Side-chain changes in a minibinder against a DUF4279 domain-containing protein

The target was a DUF4279 domain-containing protein from Rhodobacterales.

Target sequence: MSNSAEYDSYAYFGVTSELLLADINTYFGIPGEERSWSIGDIRKLGPGGKYELSSWKMKSGLKPGLPLEDHLTALWRRMERIREKVCEIPDEMHGVIQCVGYFKSHRDVCALSAGHYITAAYYQLNIDFDLYFDDDFGHENEGMPYWKW

Starting binder sequence: HSRSHVRITAEVELVPADDDDDADDPDGYVVRVTLRTADEEATRELPLSEAAAEEGIDPGELMHSLRRFNNTNRDIIRRLAR

The predicted pose of the binder on its target:
Amino acid sequence: MSNSAEYDSYAYFGVTSELLLADINTYFGIPGEERSWSIGDIRKLGPGGKYELSSWKMKSGLKPGLPLEDHLTALWRRMERIREKVCEIPDEMHGVIQCVGYFKSHRDVCALSAGHYITAAYYQLNIDFDLYFDDDFGHENEGMPYWKW
Amino acid sequence: HSRSHVRITAEVELVPADDDDDADDPDGYVVRVTLRTADEEATRELPLSEAAAEEGIDPGELMHSLRRFNNTNRDIIRRLAR
């Protein structure tokens, strides 16, 4: 199947906390990347108001639109520099691996190899998927595998 | 005008392969991965030592890490249930 089936997909390691962004930056020794913010910052997009939590992000470094499999592989390579810090995230911080997938059809979703889930758990992180499909998927799918191992 | 949206969550568990296995022996465990949506779930298991080899992680280290991961999740569930 052509690569045009998946587009704009990306993945990142995200941390949220009531601590200031500066404190999270100090913990990891690396500043949060684009679209990181501190608690109390004024929202630039969306409904307005102030952010109620800090958000610190580390991206895969790949262009959006490459497969999620590739984004995760690249992300693990970057996280190696802070492995011990990720494995020991204090209770005040909440880490997650976020995957956002964009597909032309719900039939085109590409499941990840089991190794990615295992590696995330090794880092003490859950993986969350937000998958978006251009086709009208509002009806119940009859056991459709929009994921596979 | 809007796209369809699906959220998937993943759960990873360290599971004893046999009730009488040595608790410190990595060969006595499987790793269970469960993917869930609102309507469906799918589960796959693989031996812990095989999972460790595929990821280049020492089996004992992976066992310890997954045990800690599962214990942290249990503690969170107990707090929420109070």
């Amino acid at each position: 199947m052509s690569n045009s089936a998946e587009y704009d997909s990306y993945a990142y390691f995200g941390v949220t906390s009531e601590l200031l962004l500066a404190d999270i930056n100090t913990y990891f020794g690396i500043p949060g990347e684009e679209r990181s913010w501190s608690i109390g910052d004024i929202r630039k997009l969306g409904p307005g108001g102030k952010y109620e939590l800090s958000s610190w992000k580390m991206k895969s470094g790949l262009k959006p639109g490459l497969p999620l499999e590739d984004h995760l592989t690249a992300l693990w390579r970057r996280m190696e520099r802070i492995r011990e810090k990720v494995c020991e995230i204090p209770d005040e911080m909440h880490g997650v691996i976020q995957c956002v997938g964009y597909f032309k059809s719900h039939r085109d979703v590409c499941a990840l190899s089991a190794g990615h889930y295992i590696t995330a758990a090794y880092y003490q992180l859950n993986i969350d998927f937000d998958l978006y499909f251009d086709d009208d998927f509002g009806h119940e799918n009859e056991g459709m595998p929009y994921w596979k191992w | 005008h809007s796209r369809s949206h699906v959220r998937i969550t993943a759960e990873v568990e360290l599971v004893p392969a046999d009730d009488d296995d040595d608790a410190d022996d990595p060969d006595g465990y499987v790793v269970r991965v469960t993917l869930r949506t609102a309507d469906e779930e799918a589960t796959r298991e693989l031996p812990l030592s095989e999972a460790a080899a595929e990821e280049g992680i020492d089996p004992g280290e992976l066992m310890h890490s997954l045990r800690r991961f599962n214990n942290t999740n249990r503690d969170i569930i107990r707090r929420l249930a109070r």

Every structure and binding effect described here was computed rather than measured.

1. Thr9→Met + Glu40→Met had a neutral predicted effect, leaving the starting binder as the baseline. Position 9, on the binder's first strand, only grazed the target with either residue. In a binder loop, Met40 packed against target Asn141 and Tyr146, where glutamate had made only glancing contacts nearby, but this brought no evident benefit.

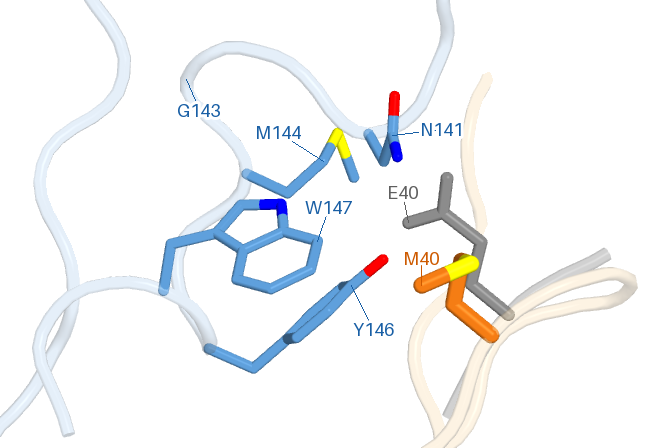
Glu40→Met near target Asn141, Tyr146 and Trp147, with the old side chain in gray, the new one in orange and target residues in blue. These views use one predicted model apiece and draw its polar contacts as dashes; the text follows the consensus of the predictions, so the two can differ.

2. With Arg3→Pro + Ser4→Gly + Phe69→His, predicted binding was essentially unchanged, and the baseline stood. Pro3 gave up arginine's salt bridge to target Asp134 and its aromatic packing, while Gly4 kept the backbone hydrogen bond to target Phe133. On the binder's second helix, His69 preserved phenylalanine's contacts and added a hydrogen bond to target Asn126.

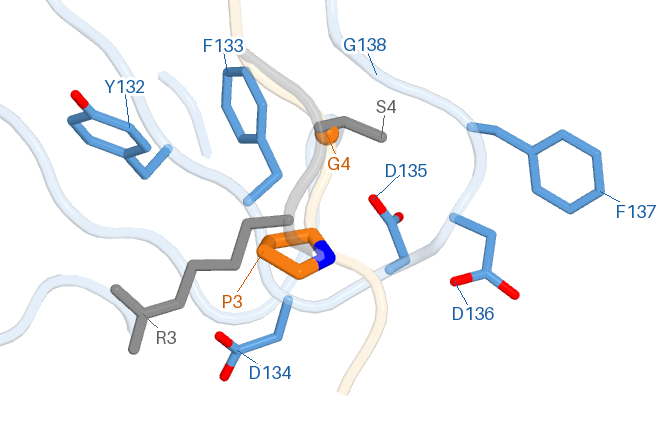
Arg3→Pro and Ser4→Gly beside target Tyr132, Phe133, Asp134 and Phe137.

3. The predicted effect of Leu35→Lys + Phe69→Ile was strongly negative, and both were discarded. Leu35, on the binder's second strand, had packed against target Tyr117, Trp147 and Trp149. Lysine reached Met144 and Trp147 but lost the other two rings, while Ile69 lost target Leu125 and the hydrogen bond to Gln124. A charge in an aromatic patch was plausibly costly, although neither change was isolated.

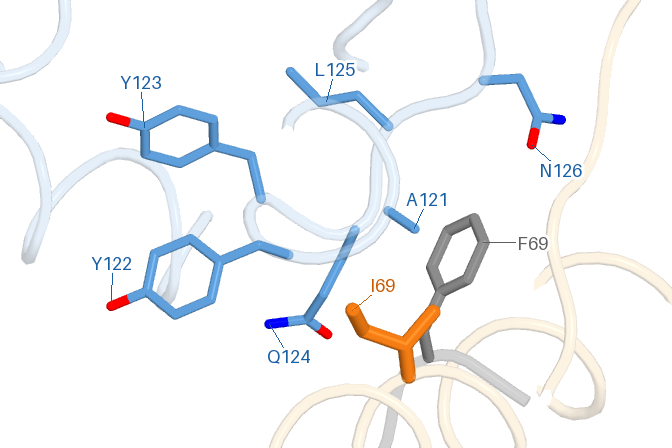
Phe69→Ile near target Ala121, Gln124 and Leu125.

4. Arg7→Phe + Leu66→Phe + Arg68→Asn had a negative predicted effect and was rejected. Phe7, on the first strand, lay against target Asp128 and Asp130 without arginine's salt bridges to them. On the second helix, Phe66 still met only target Ala121, and the shorter Asn68 lost arginine's contacts with target Cys87 and Gln124. The binder also shifted, so the cause remained uncertain.

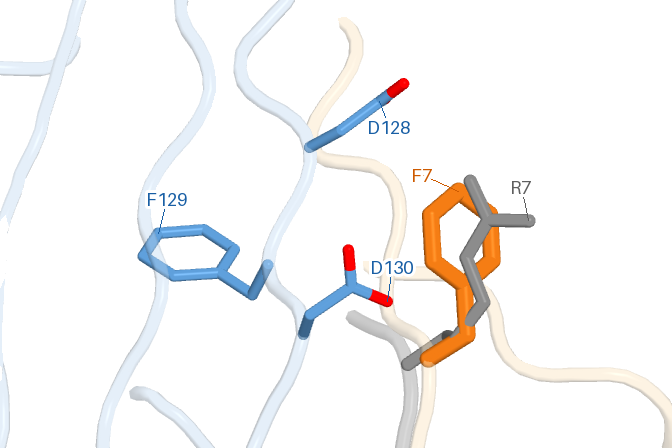
Arg7→Phe opposite target Asp128, Phe129 and Asp130.

5. For Glu40→Met + Leu66→Met, the predicted effect was negative, so the baseline remained. Met40 packed against target Gly143 and Met144. Met66 retained leucine's contact with target Ala121, but binder Phe69 lost its own. Since Met40 had been tolerated in variant 1, position 66 was the likelier cause, perhaps because leucine's branched shape fitted better there.

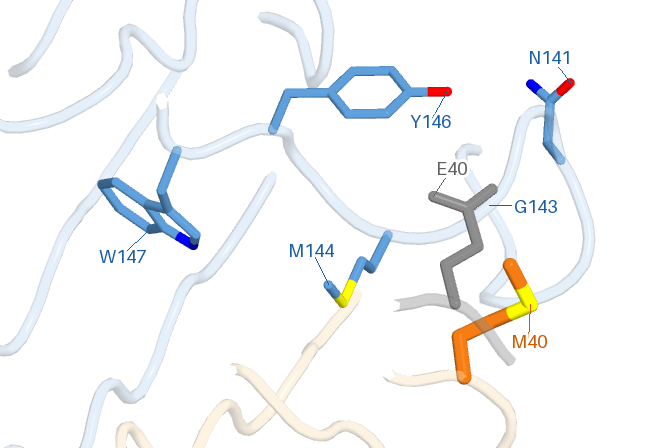
Glu40→Met beside target Gly143, Met144 and Trp147.

6. Arg3→Pro + Ser4→Gly was neutral in its predicted effect and was not retained. The salt bridge to target Asp134 disappeared again, while Gly4 made backbone hydrogen bonds to target Phe133 and Asp135. These two side chains therefore seemed dispensable, and comparison with variant 2 suggested that His69 had added little there.

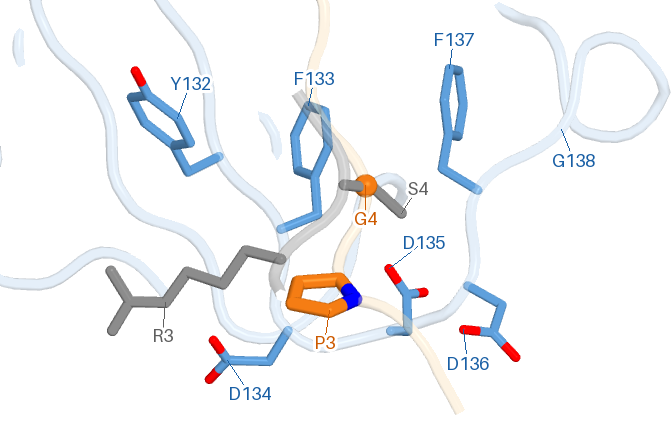
Arg3→Pro and Ser4→Gly near target Phe133, Asp134 and Asp135.

7. A negative predicted effect followed Leu62→Tyr + Arg68→Leu, and the pair was dropped. Leu62, on the second helix, had rested against target Ile118 and Tyr122. Tyrosine added contact with Ala121 and a hydrogen bond to the Ile118 backbone, but the binder moved, possibly to accommodate the ring. Leu68 meanwhile lost the hydrogen bond to target Cys87 and only brushed Gln124.

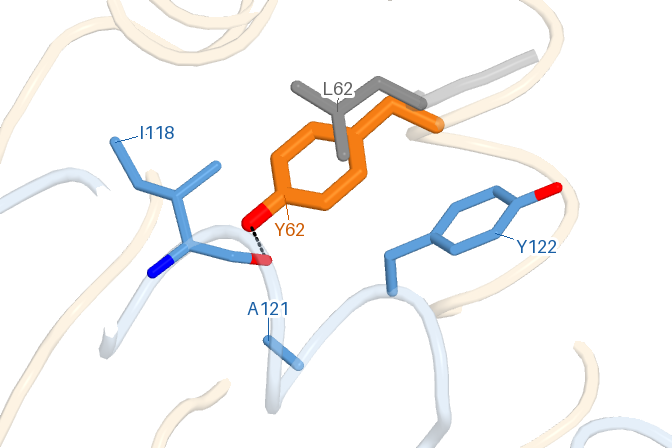
Leu62→Tyr against target Ile118, Ala121 and Tyr122.

8. Glu40→Gln + Leu62→Val also carried a negative predicted effect and was set aside. Gln40 gained a hydrogen bond to the backbone of target Gly143, whereas Val62 kept target Tyr122 but no longer reached Ile118. Valine may have been too short to fill this hydrophobic site, though it was not tested alone.

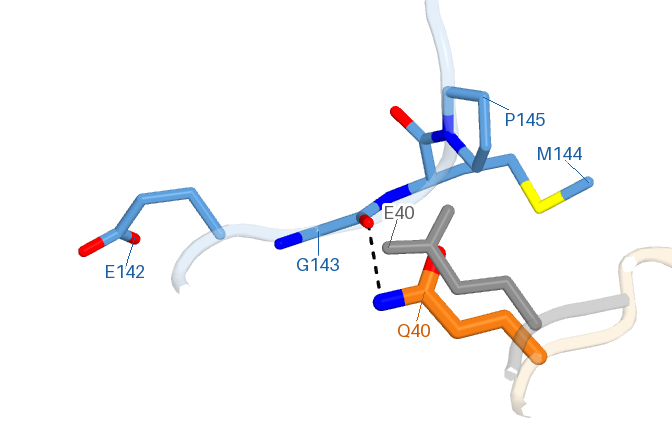
Glu40→Gln near target Gly143 and Met144, with the old binder superimposed on the new pose.

9. Glu41→Ile made no appreciable difference to predicted binding, and the baseline was kept. Neither residue at this position on the binder's third strand touched the target consistently, so the added hydrophobic surface had no partner.

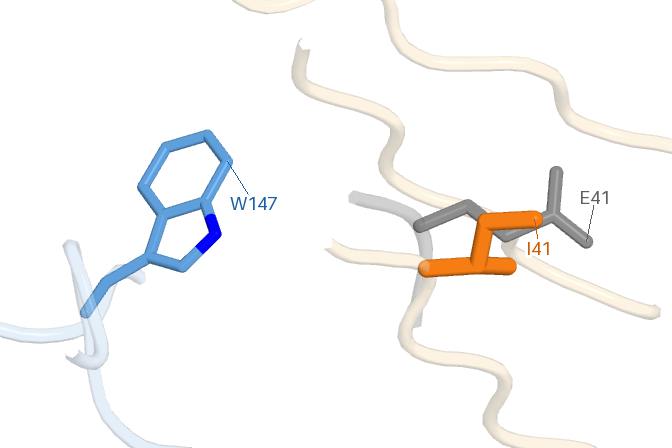
Glu41→Ile shown with target Trp147.

10. On its own, Val31→Trp had a strongly negative predicted effect and was rejected. Valine, on the second strand, had packed against target Ile118. Tryptophan also reached Tyr117 and Trp149, but binder Ser4 and Ile8 lost packing elsewhere. The large ring probably crowded a space suited to a small side chain, despite touching more of the target.

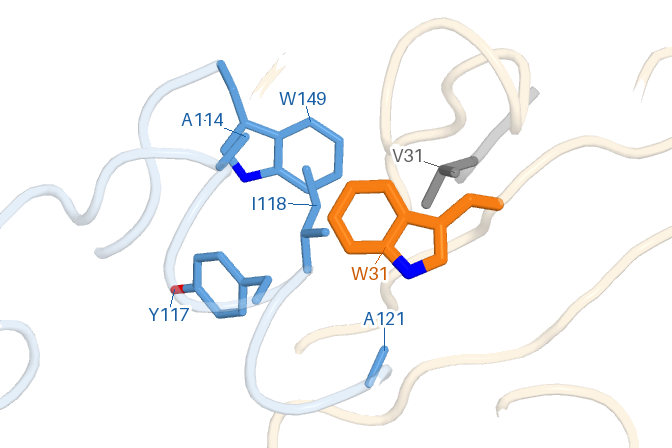
Val31→Trp among target Tyr117, Ile118 and Trp149.

11. The predicted effect of Val33→Leu was positive, and this variant became the baseline. Further along the second strand, leucine kept valine's contact with target Tyr117 but lost Trp149. Binder Ala10 gained a backbone hydrogen bond to target Ile127, although that bond had also appeared in poorer variants. A slightly larger side chain may have fitted better, but the contacts did not explain the gain.

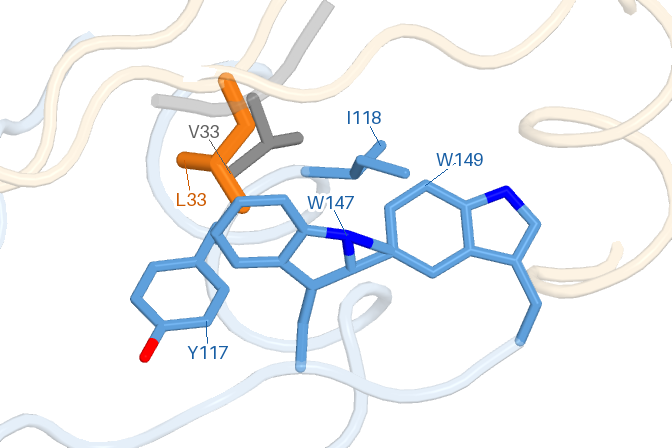
Val33→Leu near target Tyr117, Ile118 and Trp149.

12. Ala10→Ser + Glu55→Leu produced a positive predicted effect, and both changes were carried forward. Ser10, on the first strand, preserved alanine's contacts and added a hydrogen bond to the backbone of target Ile127. On the first helix, Leu55 traded glutamate's contacts with target Gly115 and Thr119 for packing against Ile118, which binder Ala51 now also touched. Either the extra bond or the hydrophobic cover could have helped.

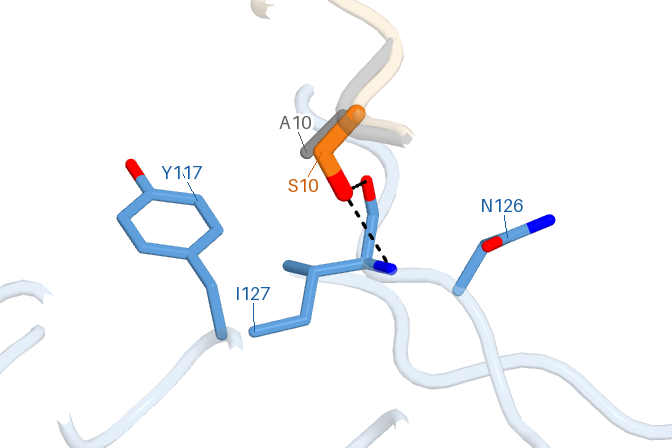
Ala10→Ser beside target Tyr117, Asn126 and Ile127.

13. Glu54→Gln was predicted to be neutral and was not adopted. Glutamate, on the first helix, had packed against target Gly115, whereas glutamine only skimmed Ala114 and Gly115. The negative charge appeared unimportant beside these small, uncharged residues.

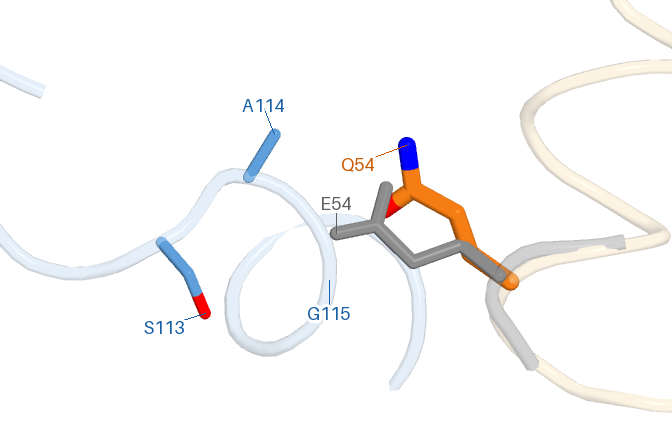
Glu54→Gln near target Ser113, Ala114 and Gly115.

14. For Leu33→Ile + Glu54→Met + Phe69→His, the predicted effect was positive, giving a new baseline. Leu33 had by then touched target Tyr117 and Trp149; isoleucine, whose branching suits a strand, added Ala114 and Ile118. Met54 packed against target Ala114 in place of Gly115, and His69 again hydrogen-bonded to target Asn126. Histidine's earlier neutrality pointed toward the hydrophobic changes, without establishing either as the cause.

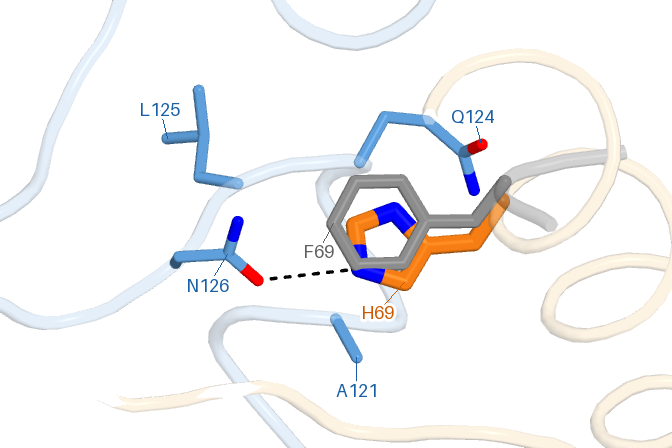
Phe69→His beside target Ala121, Gln124, Leu125 and Asn126.

15. Leu62→Met left predicted binding about level, so leucine stayed. Methionine maintained the packing against target Ile118. Together with the tyrosine and valine variants, this suggested that the site preferred a nonpolar side chain of roughly leucine's size.

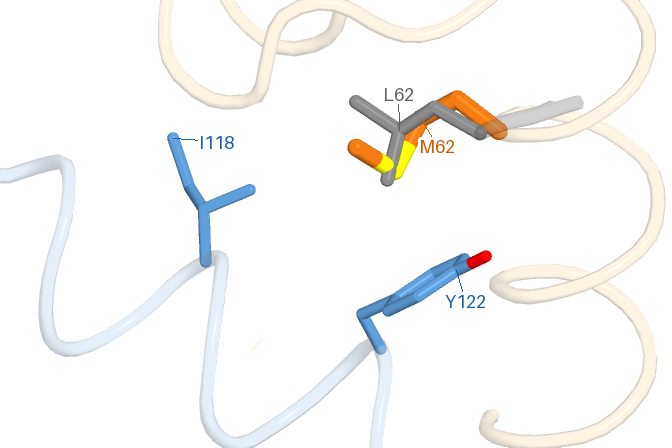
Leu62→Met next to target Ile118 and Tyr122.

16. The combined predicted effect of Glu40→Tyr + Leu46→Asp + Glu61→Phe was neutral, and none was kept. Tyr40 packed against target Gly143 and Met144 instead of Trp147. Asp46, on the third strand, lost target Ile118, and Phe61, on the second helix, lost the hydrogen bond to target Tyr122. These contacts were either dispensable or offset by the new packing.

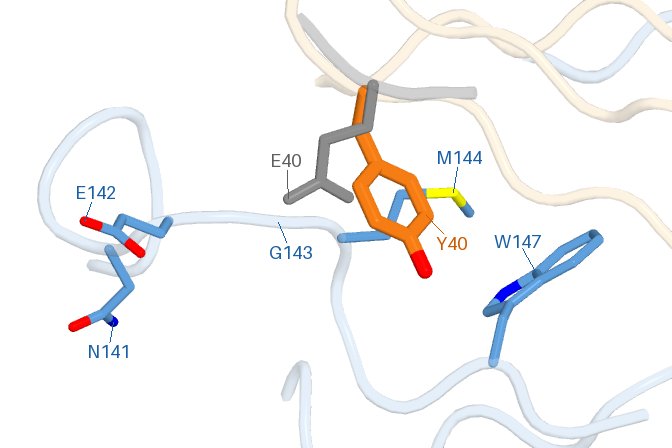
Glu40→Tyr near target Gly143, Met144 and Trp147.

17. Ser4→Thr + Glu41→Lys had no clear predicted effect, and the baseline held. Thr4 retained the backbone hydrogen bond to target Phe133 and added a bond to the Asp135 backbone, but stopped packing on Phe133. Position 41 hardly met the target with either charge, consistent with its earlier tolerance of isoleucine.

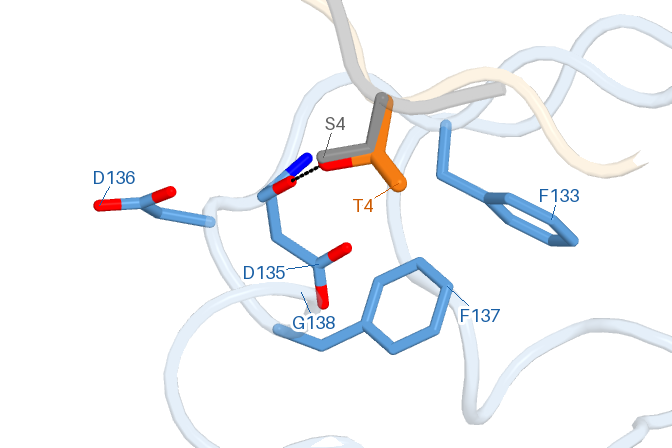
Ser4→Thr beside target Phe133, Asp135 and Phe137.

18. With His5→Leu + Ser65→Phe + Arg68→Gln, the predicted effect was neutral, and the changes were dropped. Leu5 kept its first-strand packing but lost the hydrogen bond to target Asp130. On the second helix, Phe65 exchanged serine's side-chain hydrogen bonds to target Tyr122 and Gln124 for packing against Cys87. Gln68 formed hydrogen bonds to target Cys87 and Gln124, so gains and losses may have balanced.

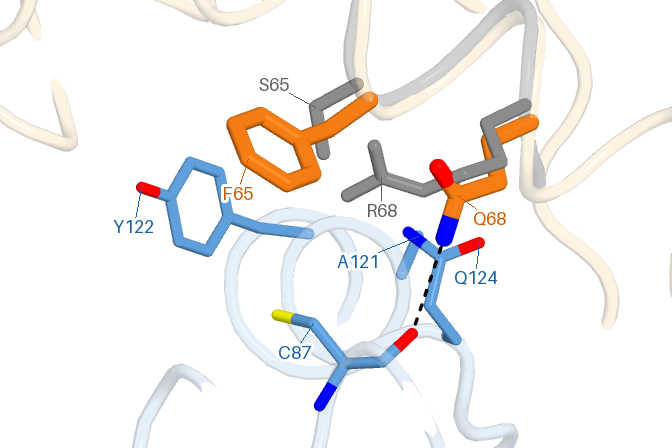
Ser65→Phe and Arg68→Gln near target Cys87, Tyr122 and Gln124.

19. Ser4→Gly + Ser10→Ala + Arg78→Glu gave a neutral predicted effect and did not replace the baseline. Gly4 lost serine's packing but bonded to the backbone of target Phe133 and Asp135, and position 78, on the second helix, had no steady target contact. Ala10 gave up serine's extra hydrogen bond to target Ile127 without evident cost, hinting that Leu55 had mattered more in variant 12.

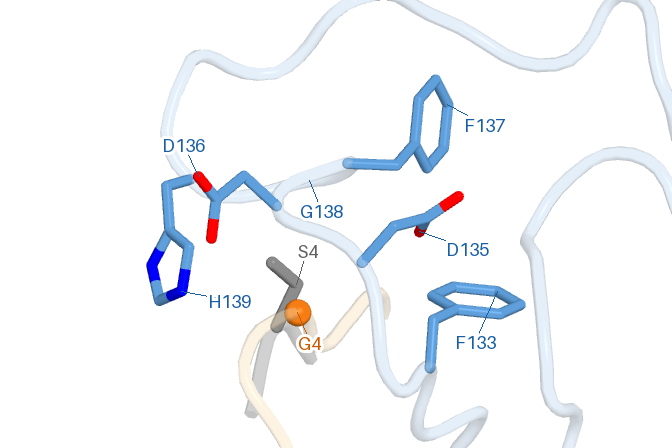
Ser4→Gly near target Phe133, Asp135 and Phe137.

The best design overall was variant 14, which carried Ala10→Ser + Val33→Ile + Glu54→Met + Glu55→Leu + Phe69→His relative to the start. Its predicted binding was far better than the starting binder's, and its interface was modelled with confidence.

Final binder sequence: HSRSHVRITSEVELVPADDDDDADDPDGYVVRITLRTADEEATRELPLSEAAAMLGIDPGELMHSLRRHNNTNRDIIRRLAR

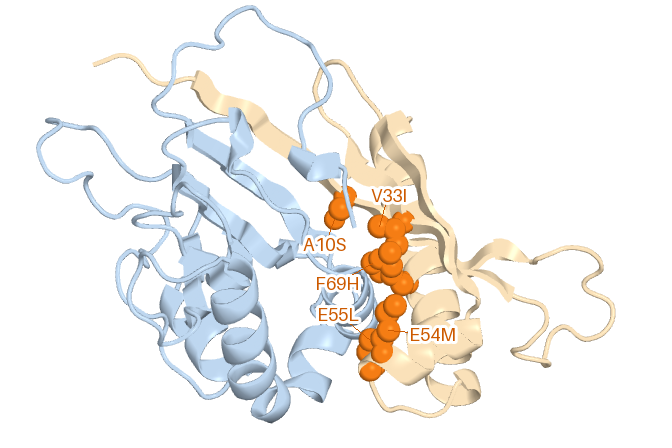
The final complex, with the target in pale blue, the binder in pale orange and side chains differing from the start as orange spheres.

Taken together, the predictions favored a binder that paired its first strand with the target's and covered the neighboring hydrophobic surface. Binder positions 4, 6, 8 and 10 supplied backbone hydrogen bonds to target Phe133, Leu131, Phe129 and Ile127, while Arg7 complemented target Asp128 and Asp130. Medium-sized nonpolar side chains at binder positions 33, 35, 54, 55, 62 and 66 covered target Ala114, Tyr117, Ile118, Ala121, Tyr122, Trp147 and Trp149. A flat ring, histidine or phenylalanine, suited position 69 beside target Gln124 and Leu125. Binder positions 3, 4, 40 and 41 tolerated varied side chains.

The clearest change to avoid was tryptophan at binder position 31, where the small valine was preferred. On the weaker evidence of combined changes, the predictions also disfavored a charge at 35, isoleucine at 69, loss of arginine at 7, a much larger or smaller residue at 62, and replacement of leucine at 66.